# Substitutions in a nanobody against an FeS cluster biogenesis protein

The target was an FeS cluster biogenesis domain-containing protein from Alphaproteobacteria.

Target sequence: MDKNIEITSNAQAHIAQVLKIDKARYFRITVLGGGCAGFQYKFDFDNSRNKDDIIIKSEKIEVIIDEISLNLIKGSKIDYVNELIGSSFKITNPQASSSCGCGTSFSI

Starting nanobody (VHH), numbered sequentially rather than by an antibody scheme: QLQLVESGGGLVQAGGSLRLSCTASGSTYLMGWFRQGPGKEREFVAVILVSSGAMYYVDSVKGRFTISRDNAKNTLYLQMNSLKSEDTAVYYCAANEESYSNQLYWGKGTRVTVSS

A model of the two together, with the target as the first chain:
């Protein structure tokens, strides 16, 4: 289960920095309805877990995700990119049939 | 607290059909089905977004199972066709209460047995 999401070293480093600044323990990933493609990603920095959260431990961070969201993003790669106009997360989801230009929404 | 009540399980011959139901006691945002076969870990089956009707299925059931929802009855369905012995499991309904809630609520499950 924890091998089904890849978070790059760039993304882990950025997330770890934000967790330290916000004094939070967990990076939470949630899949919501909405966005231009029908599903969208939500990222939160949280101190608490729900009873049924799946915990994914990586080298620098701990990720929490509900079981429905996890199955919607299985196999995804999460990166953090720095560009001249700004920095953002980039998500590649192999289950997605389409995505919006910014990469924060997808369809299956 | 959100309560989920499943029904519709039973014994059916391979190749047959069953329709499972799950009624939620309150508002839901994501609803889905999981199952746990004998000696196996619980596995995802299907999910539906309440607001848009967007759906996703595990590959092993695509083309055979259909998830749907009756908004007026706050009831989730799983139509299972072309059943195989490997579909034998306790089927669980799962849902959250609100769009930003990460808490899942689970039903007690309904048993489906597919005999050859």
């Amino acid at each position: 289960m924890d091998k089904n999401i890849e978070i790059t070293s760039n993304a882990q480093a950025h997330i770890a920095q934000v967790l330290k600044i916000d004094k939070a323990r967990y990076f939470r990933i949630t899949v919501l309805g909405g966005g231009c493609a029908g599903f969208q990603y939500k990222f939160d920095f949280d101190n608490s877990r729900n009873k049924d959260d799946i915990i994914i431990k990586s080298e620098k961070i701990e990720v929490i995700i509900d079981e429905i969201s996890l199955n919607l993003i299985k196999g995804s790669k999460i990166d953090y990119v720095n560009e001249l106009i700004g920095s953002s997360f980039k998500i590649t989801n192999p289950q997605a049939s389409s995505s919006c230009g910014c990469g924060t929404s997808f369809s299956i | 607290q959100l309560q989920l009540v499943e029904s519709g399980g039973g014994l059916v011959q391979a190749g047959g059909s069953l329709r499972l139901s799950c009624t939620a006691s309150g508002s839901t945002y994501l609803m889905g089905w999981f199952r746990q076969g004998p000696g196996k870990e619980r596995e995802f089956v299907a999910v539906i977004l309440v607001s848009s009707g967007a759906m996703y299925y595990v590959d092993s059931v695509k083309g055979r199972f259909t998830i749907s929802r009756d908004n007026a009855k706050n009831t989730l369905y799983l139509q299972m066709n072309s059943l195989k012995s490997e579909d034998t499991a306790v089927y669980y309904c799962a849902a959250n209460e609100e769009s930003y809630s990460n808490q899942l609520y689970w039903g007690k499950g309904t048993r489906v047995t597919v005999s050859s």

All structures and binding effects described here were computed, not measured.

1. The first trial made the substitution N102D in the binder's CDR3. The starting design, which served as the baseline, could not be placed reliably on the target, so N102 had no assignable partners. Predicted affinity fell below that of the baseline, and the substitution was dropped. The variant had no reliable placement either, so no contact explained the cost of turning an amide into an acid.

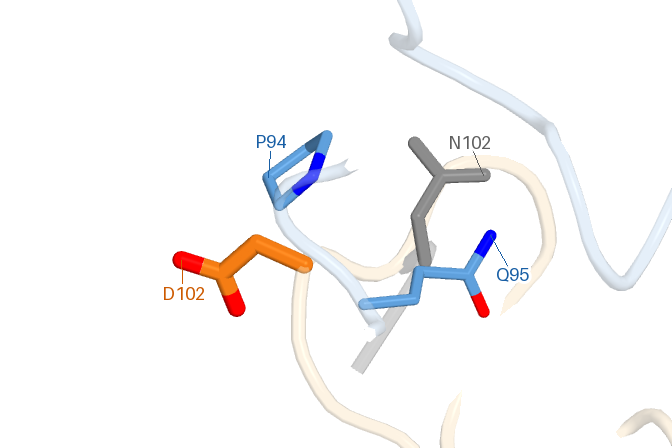
N102D near target P94 and Q95, with the old binder laid onto the new pose, the old side chain gray, the new one orange and target residues blue. Here and below, any dashes link polar atoms that lie close in one sampled model; only those that persist from model to model count as bonds in the text.

2. L30T replaced a CDR1 leucine, whose contacts were unknown, with a smaller and more polar threonine. It seemed not to matter for predicted binding, and L30 stayed. The binding mode remained unresolved, so the tie said little about what this position preferred.

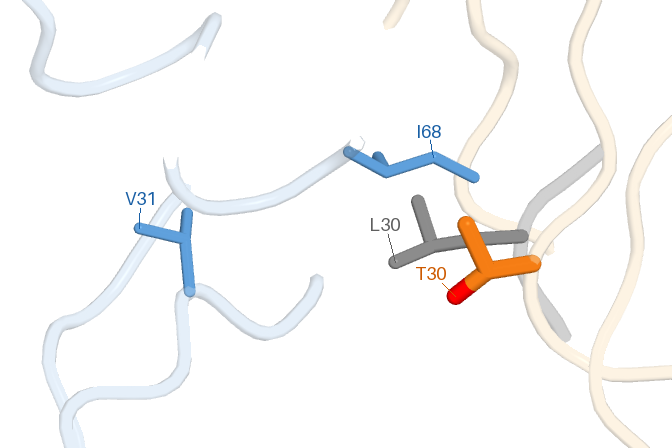
L30T in the binder, beside target V31 and I68.

3. V47L lengthened a hydrophobic side chain just before CDR2, again with no known partners. The model made this a poorer binder than the baseline, and valine was retained. Leucine adds a carbon and moves the branch away from the backbone, but without a trustworthy complex neither feature could be blamed.

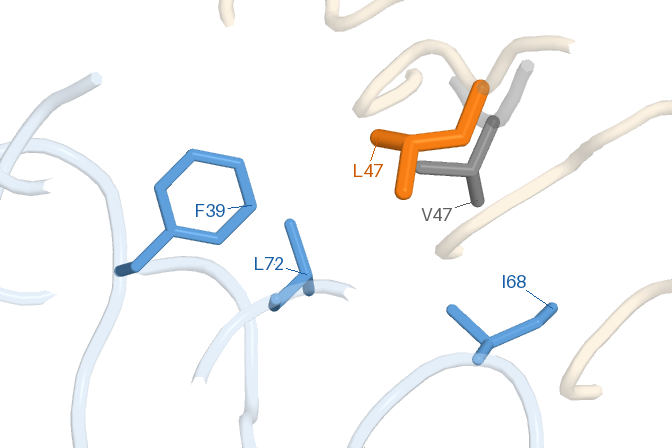
V47L with target F39, I68 and L72.

4. Y56L, A94L and N102L put leucines just after CDR2, at the base of CDR3 and within that loop, all at positions without defined contacts. The variant was predicted to associate about as readily as the baseline and was not kept. It did settle into a pose, with L56 against target I68, L102 against target Q95 and L94 grazing target I108. Plausible packing was therefore not enough to improve the ranking.

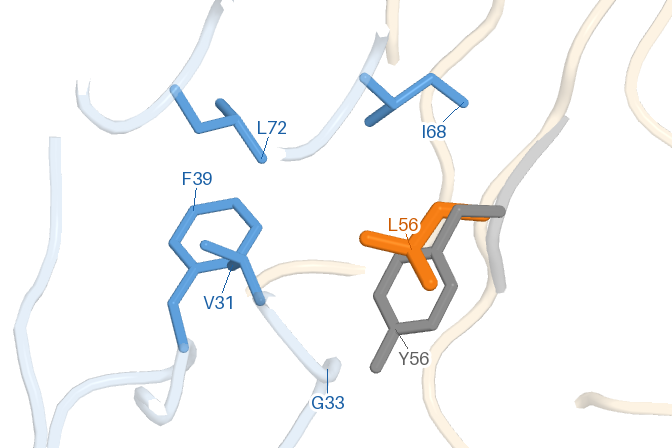
Y56L among target V31, G33, F39, I68 and L72, with the old binder laid onto the new pose.

5. V47I, A54T and Y100I placed beta-branched side chains around CDR2 and in CDR3, where the original residues had no assignable partners. Computed affinity stood below that of the baseline, so all three were discarded. No dependable pose emerged, and the added bulk at 47 and 54 could not be separated from the lost ring at 100.

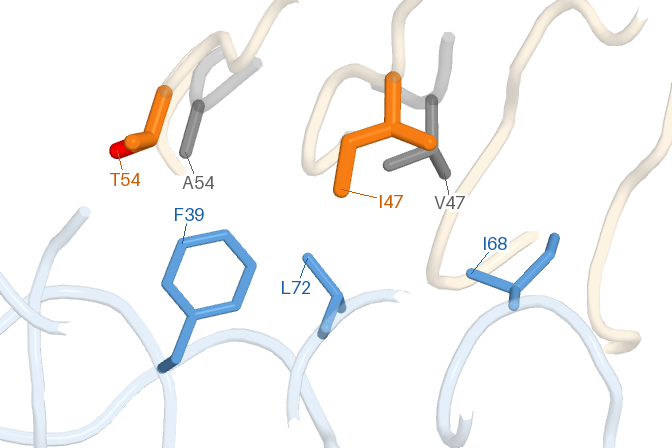
V47I and A54T near target F39, I68 and L72.

6. Y56N and N102E exchanged an aromatic ring for a small amide and added a negative charge to CDR3. Neither old residue had known contacts. The pair seemed to hurt predicted binding and was dropped. The complex stayed undefined, and although the result echoed the acid in trial 1, Y56N could also have been responsible.

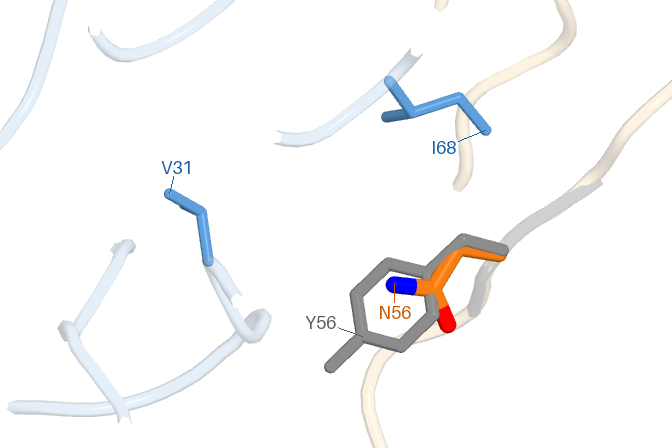
Y56N near target V31 and I68, with the old binder superposed on the new pose.

7. A54M, A94T and S99I enlarged three small residues in CDR2 and CDR3, none with an established partner. The result was modelled as a binder roughly equivalent to the baseline, which stayed in place. The extra, mostly nonpolar surface did not produce a settled orientation on the target.

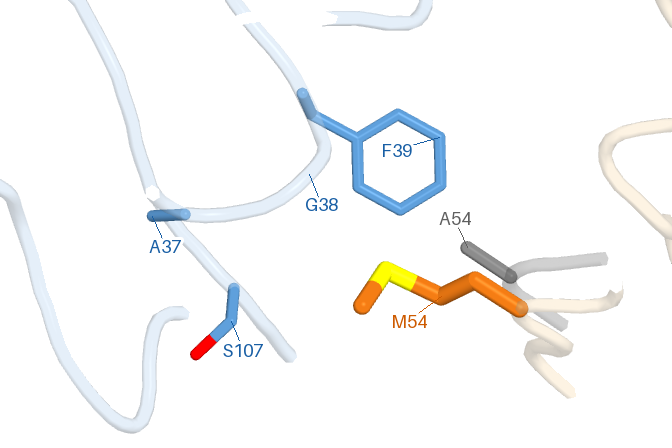
A54M beside target A37, G38, F39 and S107.

8. L49M swapped a branched CDR2 leucine, its contacts undetermined, for a more flexible methionine. The variant was expected to associate about as readily as the baseline, and it was not carried forward. A tie was reasonable for two residues of similar size and hydrophobicity, though there was no credible pose to check this against.

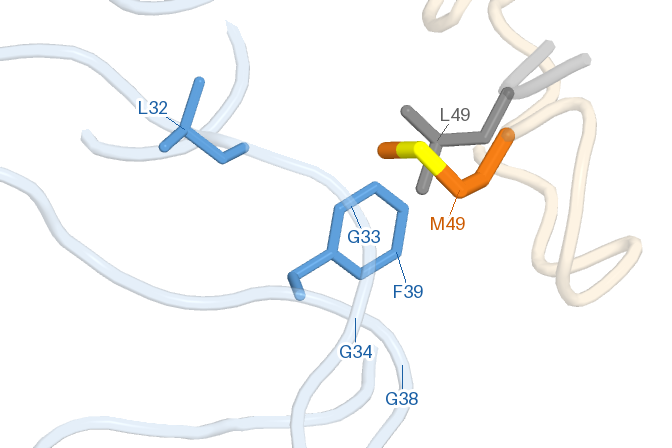
L49M with target L32, G33, G34, G38 and F39.

9. V47D, Y100P and N102D introduced two acids and a proline at positions with no defined contacts. Predicted affinity came out below that of the baseline, and the set was rejected. The variant could not be placed with confidence. A charge on a normally hydrophobic framework position or a constrained CDR3 might have contributed, but N102D had already been unfavorable alone.

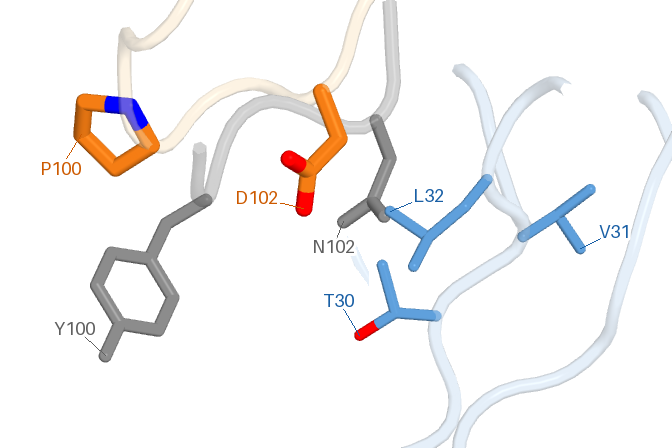
N102D and Y100P near target T30, V31 and L32, with the old binder laid onto the new pose.

10. A94G and N102S trimmed two CDR3 residues whose partners were unknown. Together they appeared to hurt modelled binding, and neither was kept. Glycine may have loosened the base of the loop, but the uncertain complex offered no explanation at the interface.

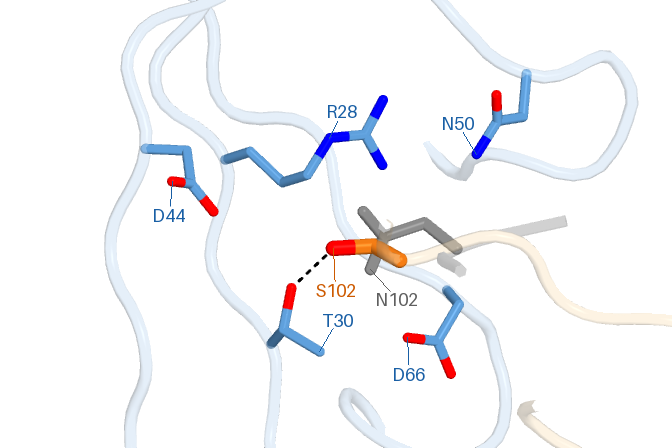
N102S with target R28, T30, D44, N50 and D66.

11. Y29E replaced a CDR1 tyrosine, which had no assignable contacts, with glutamate. The prediction made this a far better binder, and it became the new baseline. The nanobody now took a defined pose, in which E29 lay against target L32 and hydrogen bonded to the backbone of target G33. Glutamate probably suited this junction of strand and loop because its methylenes can rest on a leucine while its carboxylate accepts a bond from an exposed backbone NH.

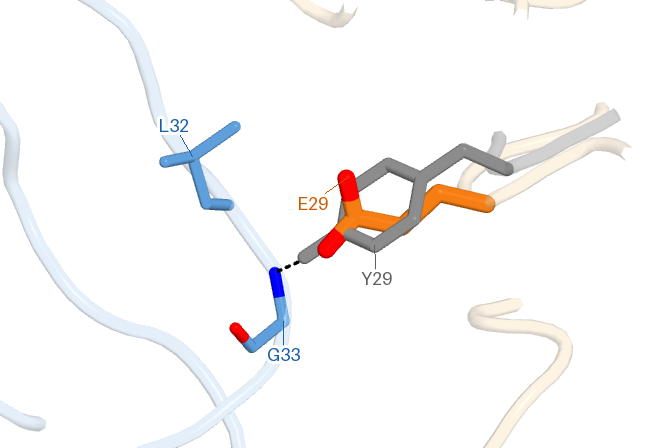
Y29E beside target L32 and G33.

12. L30W, Y56N and S101D were made on the E29 baseline. There, L30 rested on target I68, while Y56 contacted target L72, Q95 and I108 and hydrogen bonded to that glutamine. S101 had no steady partner. The variant was predicted to associate far less readily and was discarded. It also lost the defined pose. Tryptophan may have crowded the target helix at I68, and asparagine may have covered L72 and I108 poorly, but neither effect was isolated from the new acid.

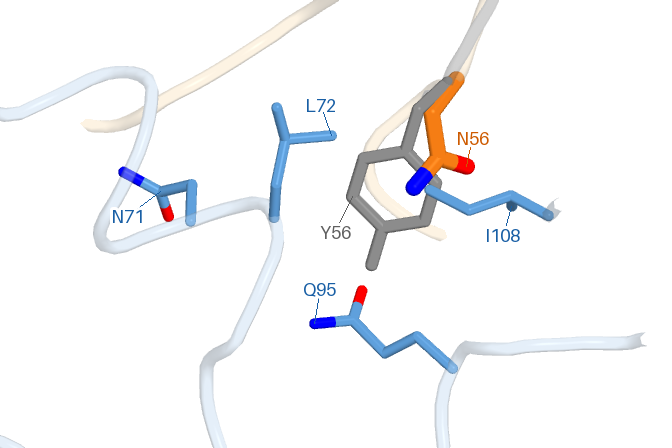
Y56N near target N71, L72, Q95 and I108, with the variant laid onto the earlier design's pose.

13. Y56V and N96R shrank the tyrosine that touched target L72, Q95 and I108 and lengthened a CDR3 residue with no steady contact. Computed affinity rose above that of the baseline, and both were carried forward. V56 kept the packing on L72 and I108 but gave up Q95, and binder V47 lost touch with L72. R96 formed a salt bridge with target D66 and hydrogen bonds to target S69 and the backbone of target V31. Arginine's reach and multiple donors plausibly drove the gain, although it was never tested alone.

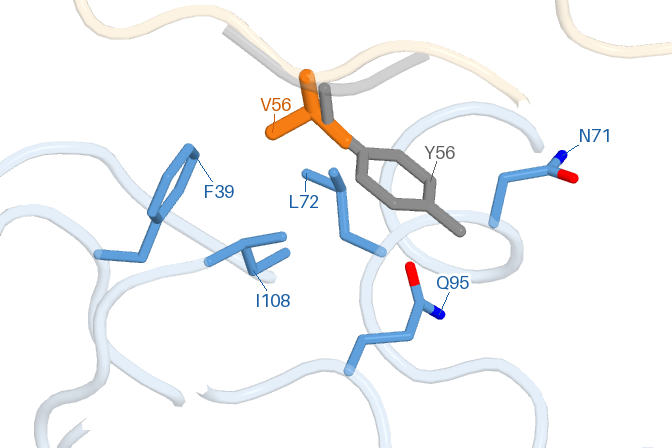
Y56V among target F39, N71, L72, Q95 and I108.

14. L49G, N102L and Q103R came next. L49 had lain against target G33 and F39, and Q103 against target N50. N102 had touched target R28, with a hydrogen bond to target T30 and a backbone hydrogen bond to N50. The combination seemed to help predicted binding and became the baseline. G49 only brushed its old partners, L102 packed against target K42, and R103 stayed on N50 without forming a salt bridge. Binder S52 gained a hydrogen bond to the G33 backbone, binder V47 traded target I68 for F39 and L72, and binder L104 left target E67. Removing the side chain at 49 may have let CDR2 settle closer to the glycine-rich target loop, but the credit belonged to the three substitutions together.

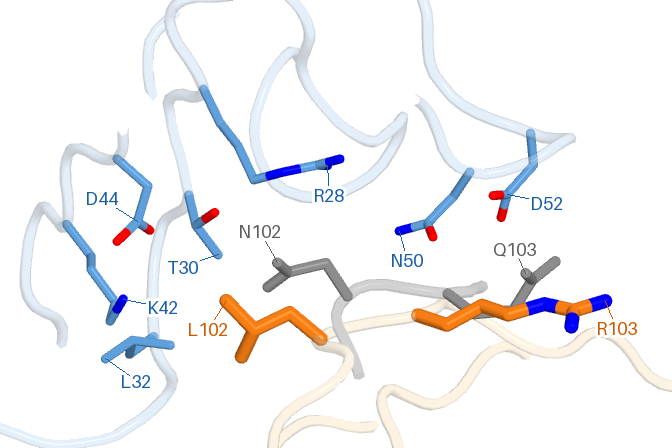
N102L and Q103R with target R28, T30, L32, K42, D44, N50 and D52.

15. E29F, G49W and R103Q introduced two aromatic rings and restored a glutamine. E29 had held target L32 and the G33 backbone, G49 had grazed target G33 and F39, and R103 had touched target N50. The model made this a far poorer binder than the baseline, so it was rejected. No reliable pose survived. Phenylalanine cannot make glutamate's hydrogen bond, and tryptophan probably needed more room than the target loop allowed, though each substitution's share was unknown.

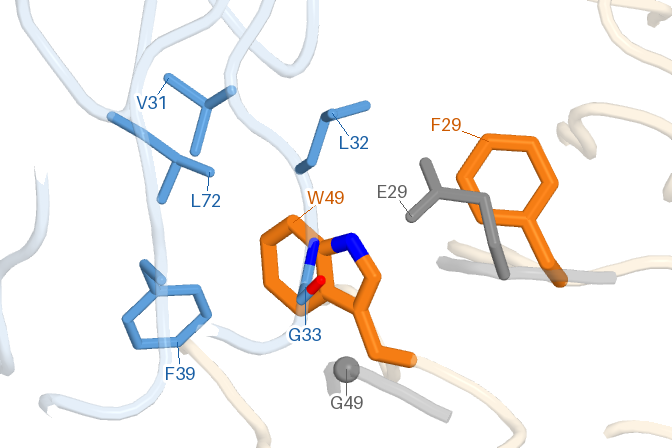
G49W and E29F near target V31, L32, G33, F39 and L72.

16. G49N alone put a small polar side chain where glycine had lightly touched target G33 and F39. The variant was predicted to associate less readily than the baseline, and glycine stayed. N49 packed against both residues and hydrogen bonded to the backbone of target G38, but binder S52 lost its bond to G33. Binder V47 shifted from target F39 to I68, binder L30 shifted from I68 to G33, and binder L104 regained target E67. The local gains apparently did not repay the disturbance to neighboring contacts.

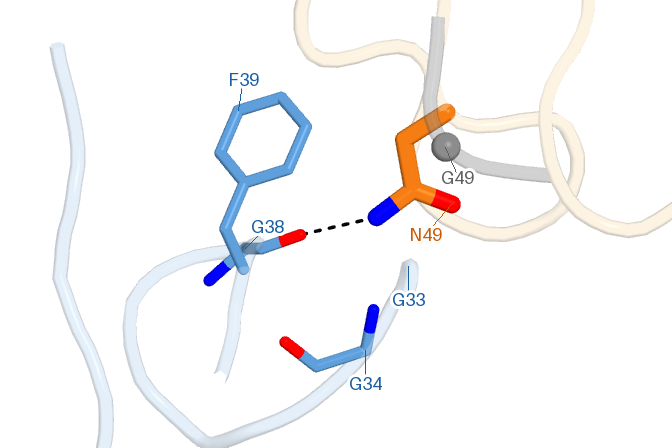
G49N beside target G33, G34, G38 and F39.

17. V47P and S51D altered a valine packed against target F39 and L72 and a CDR2 serine that skimmed target G33 and G34. Predicted affinity dropped below that of the baseline, and neither was kept. P47 made only glancing contact with target F39, I68 and L72, while D51 scarcely reached G33. Proline may have distorted its strand and thinned the hydrophobic packing, and aspartate brought a charge with no evident partner. Either could have accounted for the loss.

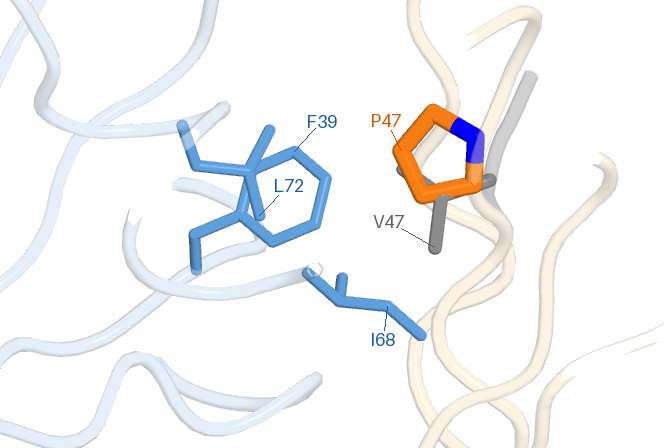
V47P with target F39, I68 and L72.

The best design overall was the variant from trial 14, carrying Y29E, L49G, Y56V, N96R, N102L and Q103R. It was predicted to bind far better than the start, with a confidently modelled interface.

Final sequence: QLQLVESGGGLVQAGGSLRLSCTASGSTELMGWFRQGPGKEREFVAVIGVSSGAMVYVDSVKGRFTISRDNAKNTLYLQMNSLKSEDTAVYYCAAREESYSLRLYWGKGTRVTVSS

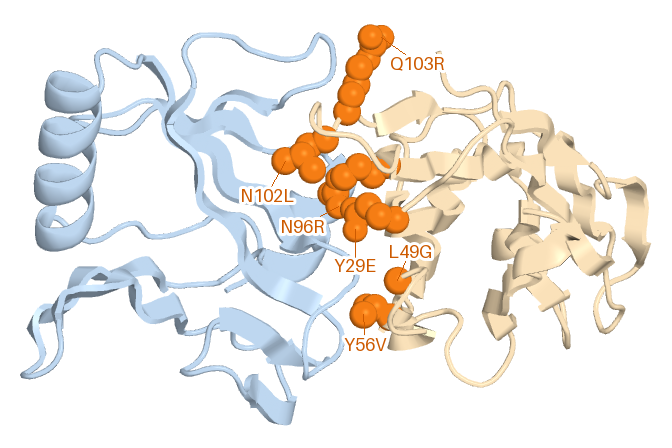
The whole final complex, with the target pale blue, the binder pale orange and side chains that differ from the start as orange spheres.

At the target's glycine-rich loop, the predictions favored hydrogen bonds to exposed backbone. Binder E29, the only substitution that helped on its own, bonded to target G33, and binder S52 bonded to G33 and G38, with binder A54 packed against G38 and F39. Glycine at binder position 49 was preferred to asparagine, even though asparagine made more contact itself.

The target's hydrophobic surface at F39, I68, L72 and I108 was covered by modest aliphatic side chains, namely binder L30, V47, V56 and L104. Binder F34, F44 and W106, which were never varied, lay along the helix at target E67, I68 and N71. The acids there were met by arginines, with binder R96 on target D66 and binder R42 on target E67. Binder L102 and R103 added packing on target K42 and N50, though their individual value was untested.

The predictions argued against tyrosine at binder position 29 and, in the starting background, against leucine at 47 and aspartate at 102. On the weaker evidence of combined substitutions, they also disfavored phenylalanine at 29, tryptophan at 30 or 49, proline or aspartate at 47, and asparagine at 56.